Biochemist: The binder, an antibody Fv, covers a mixed surface on its target: strands lined with acidic and small polar side chains, a loop rich in proline, and the edges of nearby helices. The target is an ester cyclase from Cyanophyceae. HC and LC mark the antibody's heavy and light chains, and numbering is sequential along each chain.

Target sequence: MDSNLSRDRLAGNKALIRRFYGDVWNQKKLELLPEILSPRFCWHEPYEADDITNLEAAIAFLKVLFTAFPDYTIEIEDLFGEGDRIAVRWLGSGTHLGELKGIPPTGRNISIPGTSIFCIEAGMISEYWTSLDSLLVMAEIGAFDAGR

Starting antibody, the first working design: VH: EVQLQESGPSLVKPSQTLSLTCSVTGDSFSRPQWSWIRKFPGNKLEYMGYILSNGSTGYHPSLKSRISITRDTSKNQYYLQLNSVTTEDTATYYCASVIGAVWGAGTTVTVSS VL: DIVLTQSPATLSVTPGDSVSLSCRASQSIRRHLHWYQQKSHESPRLLIKYAKHLESGIPSRFSGSGSGTDFTLSINSVETEDFGMYFCQQIHDHIYTFGGGTKLEIK

Co-folded model of the target and the binder:
């Protein structure tokens, strides 16, 4: 394979992931998802019983999250890749202003580190894995502050 | 698309209660979680308090004895009451989203005899 | 109570200058800081979220940096429309208090 084409493809894949976080997550531009997610994408989310495999489900998941944290903002801490894979270490921040998993809004601000791995095909995300500490999320919003 | 508009008196006498209304228009699915902020004549901003989607409130400690933020979700309105005002409460009052992304135009209230 | 101290109180510059405005917190607030601009007779406008993330529609000449207690708003090549008040706000504690502001004015 031509090494210049491989470097161009990797640079393009990194730009796609920066656009995904910058436009969709940070600016809430959910209308861009059809340009970013492959028609047969698979999104592995640790909190969900089933993988997210269609656009309607992806939009619904993000709407729940952005209702709970209307200012949710992802900062990319590390971004690197090889071939069609991109790995991201990120920090997610937001203010708990809506219901999350039965917990009423608290007004607390959270900062949650996480990692995601993306598989990219034909300039679109085909597969996406996220790992983060869900107990830290609950602790940051005060779910364990009984009797406070 | 979401718009906020403050309304209420522009002049209030000392010791009275200042009552302001924030009307919310735009997206019919807007959440009832809003705040009040004021700007004093010296260009100082004070975050007065907020009301969250479940009706719970948070208030600035210096105002806690005098302030009440309430809402009427059927009218898409929320309210500020500030009791026992003094001339030091003269300010421009804004309603805004809790995180400050959307602001009303502001209404100037003078507290004077 | 988290106190935010902004400096300088007033900054007089010529269009085209690059400037930095300081906000110092009395305790660590991680990156939980917003920056606002307020021009005469206008409502405040959110510029930057979480210390460094530009709000939609804000020109790229604005940037933010810092974490913990020391934060900076930078304007690369000030334009005539940039003159006005600049406020930092902490969102670490539910009170969400503001700094005292910096006035950016034309020389």
């Amino acid at each position: 394979m031509d090494s210049n084409l491989s470097r161009d493809r990797l640079a393009g894949n990194k730009a796609l992931i920066r656009r995904f976080y910058g436009d969709v997550w940070n600016q809430k531009k959910l209308e861009l998802l059809p340009e970013i997610l492959s028609p047969r994408f698979c999104w592995h989310e640790p909190y969900e019983a089933d993988d997210i495999t269609n656009l309607e489900a992806a939009i619904a998941f993000l709407k729940v999250l952005f209702t709970a944290f209307p200012d949710y903002t992802i900062e990319i801490e590390d971004l690197f890749g090889e071939g069609d894979r991109i790995a991201v270490r990120w920090l997610g921040s937001g203010t708990h202003l809506g219901e999350l998993k039965g917990i009423p809004p608290t007004g607390r601000n959270i900062s949650i580190p996480g990692t995601s791995i993306f598989c990219i095909e034909a300039g679109m995300i085909s597969e996406y894995w996220t790992s983060l500490d869900s107990l830290l999320v609950m602790a940051e919003i005060g779910a364990f502050d009984a009797g406070r | 698309e979401v718009q906020l508009q403050e309304s209420g008196p522009s002049l209030v006498k000392p010791s009275q209660t200042l009552s302001l209304t924030c009307s919310v228009t735009g997206d019919s699915f807007s959440r009832p979680q809003w705040s009040w902020i004021r700007k004093f004549p010296g260009n100082k901003l004070e975050y007065m308090g907020y009301i969250l989607s479940n009706g719970s409130t948070g208030y600035h400690p210096s105002l806690k004895s005098r302030i009440s933020i309430t809402r009427d979700t059927s009218k898409n309105q929320y309210y500020l009451q500030l009791n026992s005002v003094t001339t030091e409460d003269t300010a421009t009052y804004y309603c805004a989203s809790v995180i400050g992304a959307v602001w009303g135009a502001g209404t100037t209230v003078t507290v004077s005899s | 109570d988290i106190v935010l101290t902004q400096s300088p109180a007033t900054l007089s510059v010529t269009p085209g200058d690059s400037v930095s405005l300081s906000c110092r917190a009395s305790q660590s607030i991680r990156r939980h800081l917003h920056w606002y601009q307020q021009k005469s007779h206008e409502s405040p406008r959110l510029l930057i979220k979480y210390a460094k993330h530009l709000e939609s529609g804000i020109p790229s000449r604005f940037s933010g940096s810092g974490s913990g207690t020391d934060f900076t708003l930078s304007i690369n090549s000030v334009e005539t429309e940039d003159f006005g008040m600049y406020f930092c706000q902490q969102i670490h504690d539910h009170i969400y208090t503001f700094g005292g502001g910096t006035k950016l004015e034309i020389k």

Structural biologist: The structures and binding outcomes we discuss all come from a structure prediction model; none is a laboratory measurement.

Biochemist: The first variant is R31Q/I99K in HC. Arg31 is in CDR-H1 and Ile99 in CDR-H3. What happens?

Structural biologist: The pair is predicted to be severely damaging, so the working design stays. Arg31 packs against target Thr67 and Ile99 against target Asp71, but the model finds no dependable placement for the variant. Lys99 could in principle attract Asp71, so the contacts don't explain the loss.

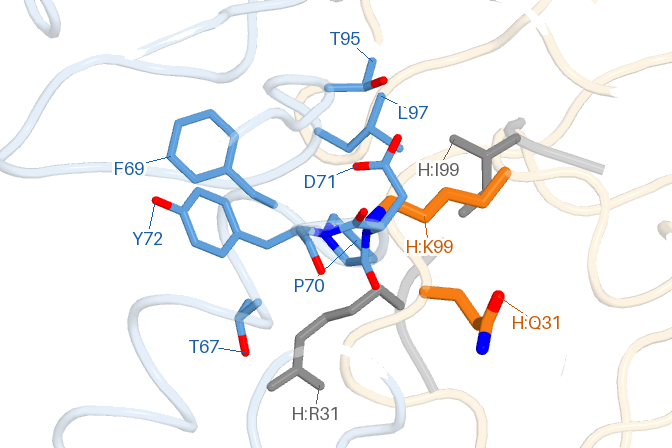
HC R31Q/I99K laid onto the earlier design's pose, near target Thr67, Pro70, Asp71 and Leu97, with old side chains gray, new ones orange and target residues blue. The close-ups each come from a single predicted structure, whose polar contacts are dashed; the description keeps to bonds found in a majority of the models.

Biochemist: Next is Y50G/Y96D in LC, in CDR-L2 and CDR-L3.

Structural biologist: A large predicted loss; neither change is kept. Tyr50 hydrogen-bonds to target Asp71, Asn109 and the Gly94 backbone, and packs across the strands around them. Tyr96 hydrogen-bonds to the backbone of target Gly107. The variant's pose is unreliable, perhaps because glycine has no side chain to replace Tyr50's contacts.

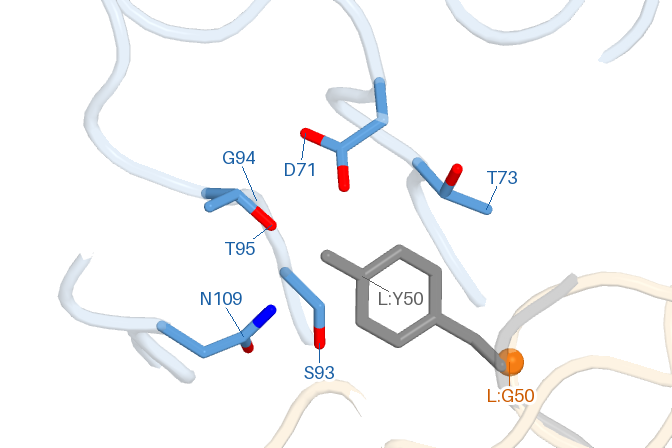
LC Y50G laid onto the earlier design's pose, beside target Asp71, Thr73, Gly94 and Asn109.

Biochemist: What about Y50S/K52W, both in CDR-L2 of LC?

Structural biologist: This variant is expected to be a far weaker binder, and the working design is unchanged. Lys52 begins with a salt bridge to target Glu75, next to Tyr50's network. Neither new side chain is placed with confidence. Serine is probably too small to cover what Tyr50 covers, though the Trp52 change may contribute too.

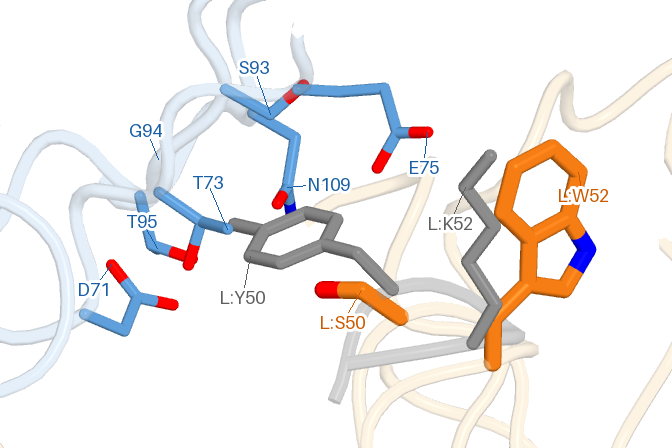
LC Y50S/K52W, with target Asp71, Glu75, Ser93 and Asn109 among the residues drawn.

Biochemist: A broader variant joins I99T in HC to K49S/H94Y/Y96S in LC. Lys49 is a framework residue; His94 is in CDR-L3.

Structural biologist: It is predicted to be badly damaging, and nothing is carried forward. Before the changes, Lys49 and His94 make only marginal contacts, while Ile99 packs on target Asp71 and Tyr96 bonds to the Gly107 backbone. No reliable interface remains to compare, and four changes together leave the cause open.

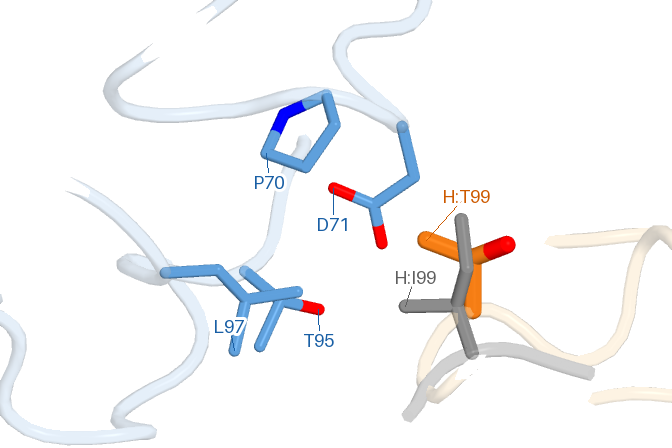
HC I99T, near target Pro70, Asp71, Thr95 and Leu97.

Biochemist: Now I99T in HC with only H94Q in LC.

Structural biologist: This one is expected to be a stronger binder, and both changes enter the working design. Thr99 still packs on target Asp71, and Gln94 lies at the edge of target Arg108. The LC Ile91 backbone gains a hydrogen bond to target Asn109, while His32 loses its own. Polar threonine may suit charged Asp71 better than isoleucine, but the pair isn't separated.

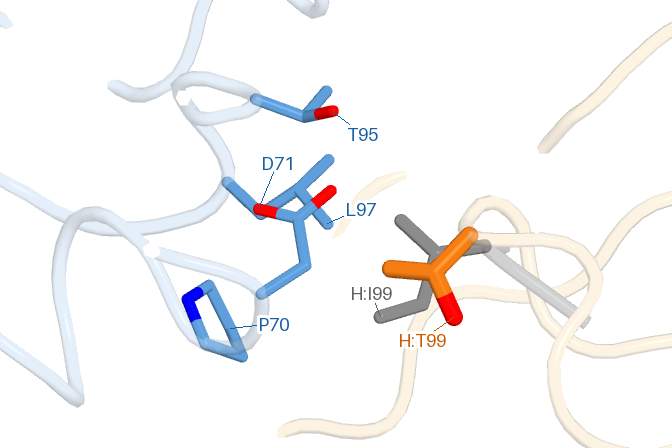
HC I99T, near target Pro70, Asp71, Thr95 and Leu97.

Biochemist: Then a single change in CDR-L1, H32F in LC.

Structural biologist: It is predicted to be advantageous and is kept. His32 packs on target Asn109 and hydrogen-bonds to target Ser111. Phe32 gives up that bond but packs on Asn109, Ile110 and Ser111. The likely benefit is broader aromatic packing, which seems to outweigh the loss of Lys52's salt bridge to target Glu75.

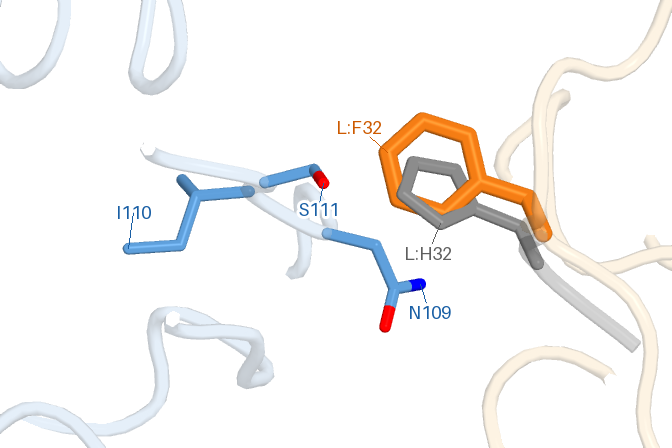
LC H32F, against target Asn109, Ile110 and Ser111.

Biochemist: Next, L52H/S53D in CDR-H2 of HC, with R31K/I91P in CDR-L1 and CDR-L3 of LC.

Structural biologist: The set is expected to hurt binding badly, so the working design stands. Leu52 packs on target Thr106 and Gly107, Arg31 forms a salt bridge with target Glu77, and Ile91 packs on target Asn109. The model can't settle the variant's interface, and the result doesn't show which change is responsible.

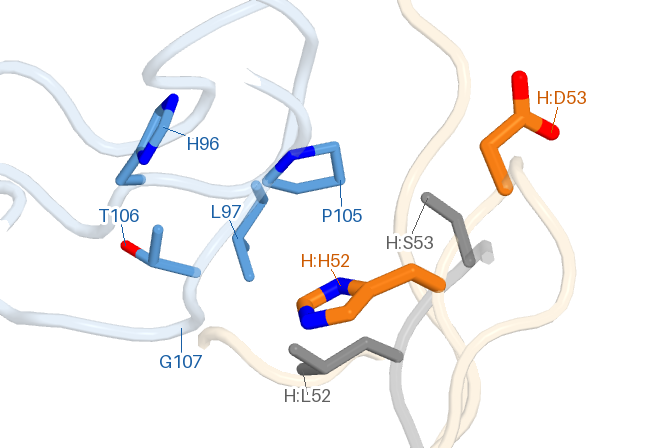
HC L52H/S53D, near target Leu97, Pro105, Thr106 and Gly107.

Biochemist: Is R31K in LC acceptable by itself?

Structural biologist: No, it is a plain predicted loss, and Arg31 stays. Lys31 forms salt bridges with target Glu75 and Glu77, yet it no longer packs on target Leu91 as arginine does. Since the positive charge is preserved, that missing packing is the likelier reason.

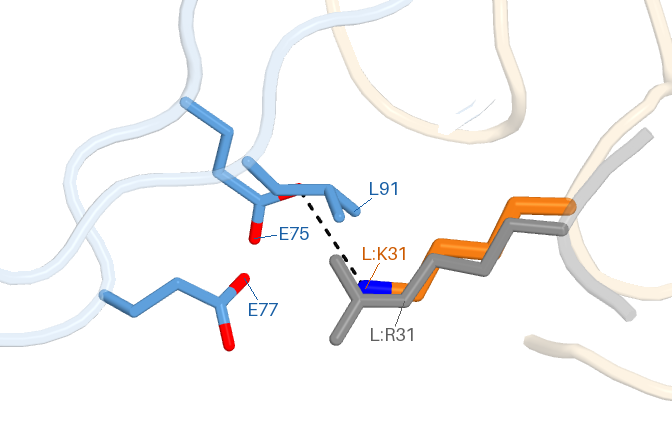
LC R31K, with target Glu75, Glu77 and Leu91.

Biochemist: The next variant is S53T in HC with R30G/R31H/Y50R in LC.

Structural biologist: Binding is predicted to be far weaker, and all four changes are dropped. Arg30 starts with a salt bridge to target Glu140, and Tyr50 with bonds to Asp71, Thr95 and Asn109. None of the new residues has a trustworthy placement. Losing the charge at position 30 may hurt, but its share can't be isolated.

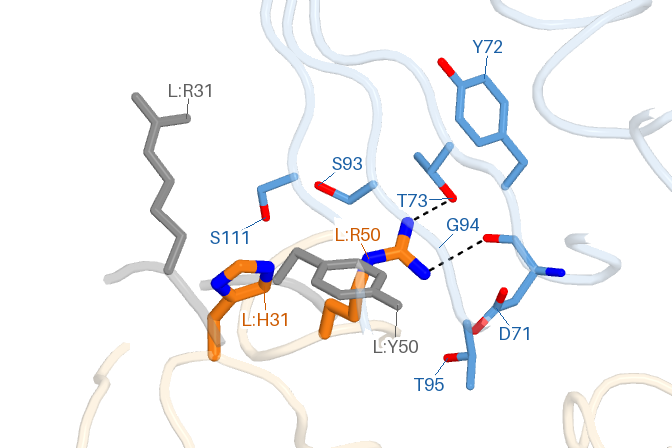
LC R31H/Y50R, with target Asp71, Thr73, Ser93 and Ser111 among the residues drawn.

Biochemist: Now R31S/Q33S/L52F in HC, plus K52R in LC.

Structural biologist: A predicted gain, and all four changes join the working design. Phe52 packs on target Leu97, Pro105, Thr106 and Gly107, where Leu52 reached only the last two. Arg52 forms salt bridges with target Glu75 and Glu77. Ser33 keeps its packing on Leu97, while Ser31 makes no lasting contact. The larger aromatic surface of Phe52 is a plausible contributor, but the four arrive together.

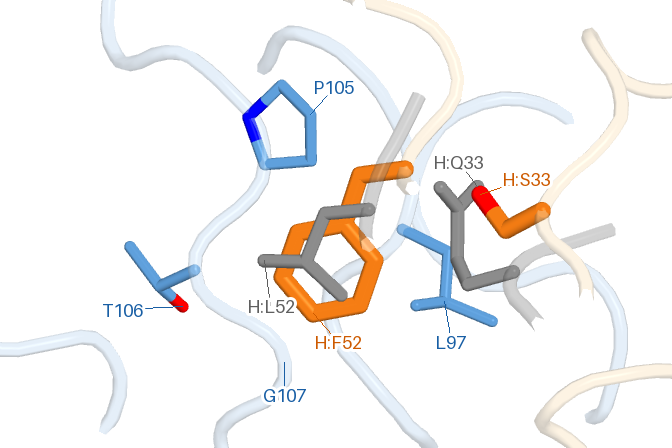
HC Q33S/L52F, against target Leu97, Pro105, Thr106 and Gly107.

Biochemist: What follows from F32M/K49E in LC?

Structural biologist: It is predicted to be strongly damaging, and both are rejected. Met32 still packs on target Asn109, Ile110 and Ser111, and Glu49 keeps the hydrogen bond to target Thr73. However, Glu49 puts a negative charge close to target Asp71, so repulsion may be part of the problem.

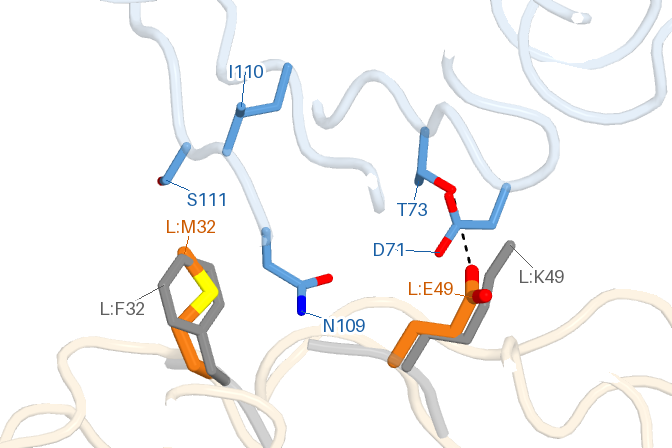
LC F32M/K49E, near target Asp71, Thr73, Asn109 and Ile110.

Biochemist: And Y50K/R52Y in LC?

Structural biologist: This variant is expected to be a much weaker binder; the working design keeps Tyr50 and Arg52. Lys50 retains contact only with target Ser93, losing the bonds to Asp71, Thr95, Asn109 and the strand backbone. Tyr52 has no stable contact, plausibly because it lacks the charge that pairs Arg52 with Glu75 and Glu77.

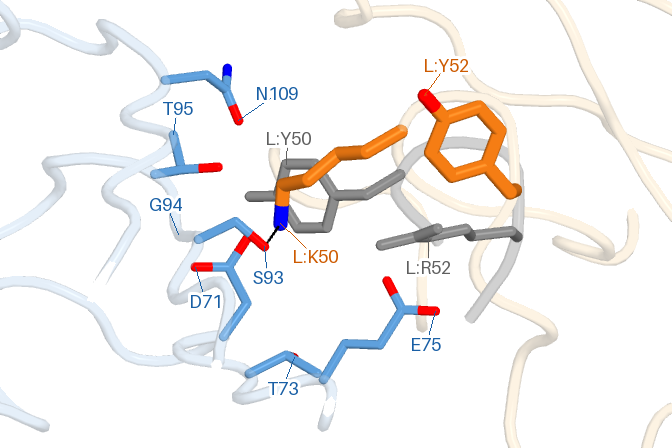
LC Y50K/R52Y, with target Asp71, Glu75, Ser93 and Asn109 among the residues drawn.

Biochemist: Next come S33D/N54A in HC and R31G/F32Y in LC.

Structural biologist: A large predicted loss, with nothing carried forward. Ser33 packs on target Leu97, Asn54 on target Pro105, and Phe32 on the Asn109 to Ser111 strand; Arg31 contacts are slight here. The variant gives no dependable pose, so the blame can't be divided.

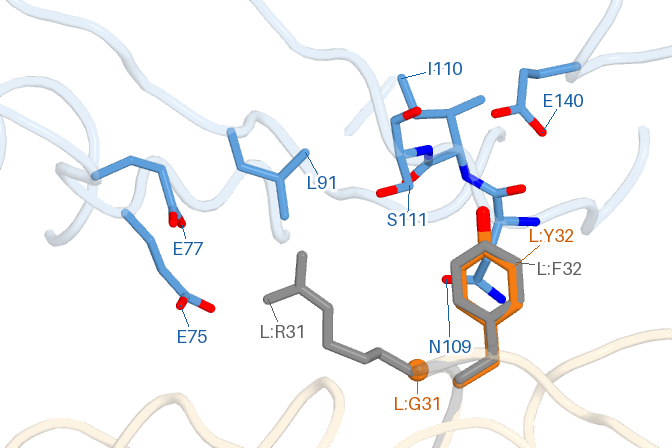
LC R31G/F32Y laid onto the earlier design's pose, near target Glu77, Leu91, Asn109 and Glu140.

Biochemist: Does a larger aromatic help in F32W, alone in LC?

Structural biologist: It is predicted to be severely damaging, and Phe32 remains. Trp32 still packs on target Asn109, Ile110 and Ser111, but contacts elsewhere disappear: HC Ser30 with Thr67, HC Ser33 with Leu97, and LC Tyr50 with the Gly94 backbone. Tryptophan's extra bulk may disturb the wider fit.

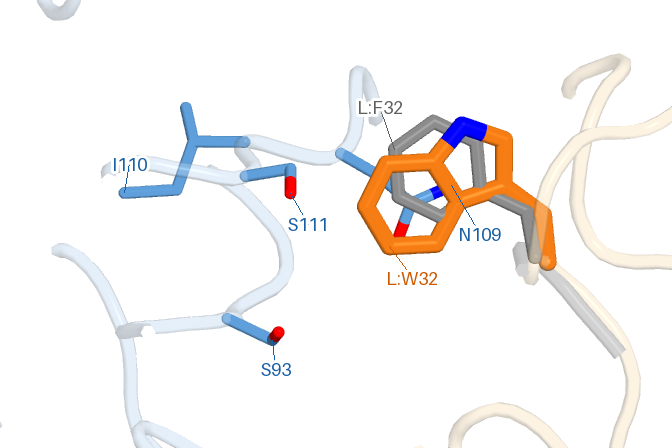
LC F32W, near target Ser93, Asn109, Ile110 and Ser111.

Biochemist: Then R30E/I91S in LC.

Structural biologist: Together they are expected to hurt greatly, so both are refused. Glu30 loses the salt bridge to target Glu140, and two negative charges would tend to repel. Ser91 keeps its backbone hydrogen bond to target Asn109 but loses Ile91's packing there. Either change could matter.

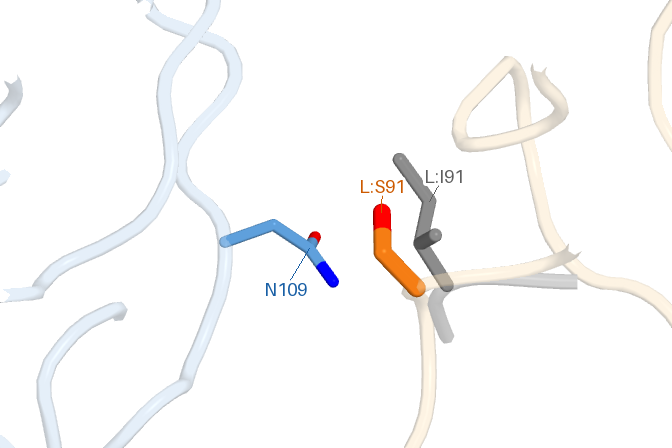
LC I91S, beside target Asn109.

Biochemist: How does F52W in HC fare with F32L in LC?

Structural biologist: Poorly: the predicted loss is large, and the working design holds. Trp52 packs on the same four target residues as Phe52. Leu32 packs only on Asn109, without Ile110 and Ser111, and HC Phe29 loses contact with target Leu30 and Lys63. Leucine's smaller, non-aromatic side chain may be part of the reason.

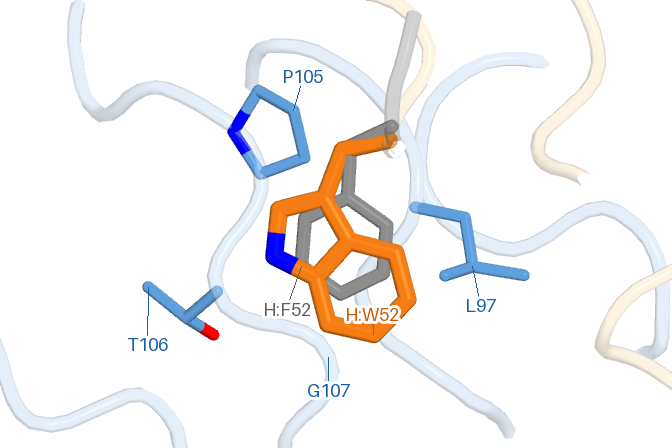
HC F52W, against target Leu97, Pro105, Thr106 and Gly107.

Biochemist: And F29S/S31D in HC with R30A/F32L in LC?

Structural biologist: This is predicted to be a weaker binder, by a plain rather than a large margin, and is not adopted. Ser29 loses Phe29's packing on target Lys28, Leu30 and Lys63, Ala30 loses the salt bridge to Glu140, and Leu32 again covers only Asn109. Asp31 gains packing on target Pro70. The lost packing and charge probably outweigh that gain.

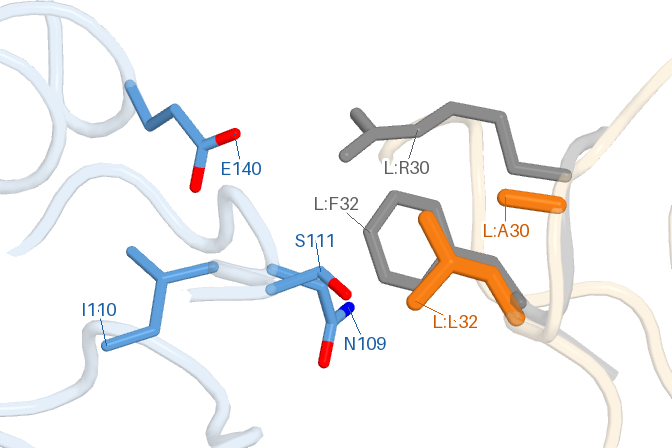
LC R30A/F32L, near target Asn109, Ile110, Ser111 and Glu140.

Biochemist: Which design stands at the end?

Structural biologist: The one carrying R31S/Q33S/L52F/I99T in HC and H32F/K52R/H94Q in LC. It is predicted to be a far stronger binder than the starting antibody.

Overall best design: VH: EVQLQESGPSLVKPSQTLSLTCSVTGDSFSSPSWSWIRKFPGNKLEYMGYIFSNGSTGYHPSLKSRISITRDTSKNQYYLQLNSVTTEDTATYYCASVTGAVWGAGTTVTVSS VL: DIVLTQSPATLSVTPGDSVSLSCRASQSIRRFLHWYQQKSHESPRLLIKYARHLESGIPSRFSGSGSGTDFTLSINSVETEDFGMYFCQQIHDQIYTFGGGTKLEIK

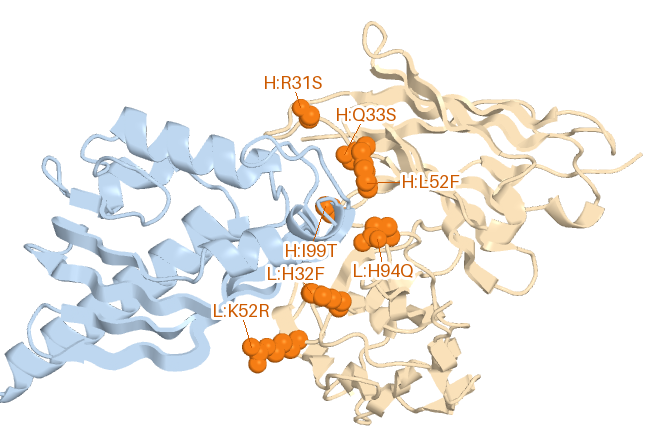
The whole final complex, with the target pale blue, the binder pale orange and the side chains that differ from the start as orange spheres.

Biochemist: So what does this target want from a binder?

Structural biologist: In LC, the predictions favor Tyr50 at the centre, bonding and packing across the strands; every variant that replaces it, with glycine, serine, arginine or lysine, loses heavily, though always alongside other changes. They favor Phe32 against Asn109, Ile110 and Ser111. Histidine is weaker and tryptophan much worse as single changes, while methionine, tyrosine and leucine appear only in losing combinations.

Biochemist: And the charged patch?

Structural biologist: It favors positive side chains: Arg30 facing Glu140, and Arg31 and position 52 facing Glu75 and Glu77. Only the preference for arginine over lysine at 31 is tested alone. Acidic residues look risky near these glutamates and Asp71, as R30E and K49E suggest without proving. Ile91 and Tyr96 also seem worth keeping, since the variants that alter them all lose.

Biochemist: What about HC?

Structural biologist: The predictions favor Phe52 over the Leu97 and Pro105 to Gly107 loops, Phe29 packed near Lys28, Leu30 and Lys63, and small Ser33 and Thr99 beside Leu97 and Asp71. Those preferences come from combined changes, so they are less certain. The broader caution is to avoid trading a well-fitted side chain for a bulkier one just because its local contacts survive: F32W keeps its own and is still predicted to lose badly.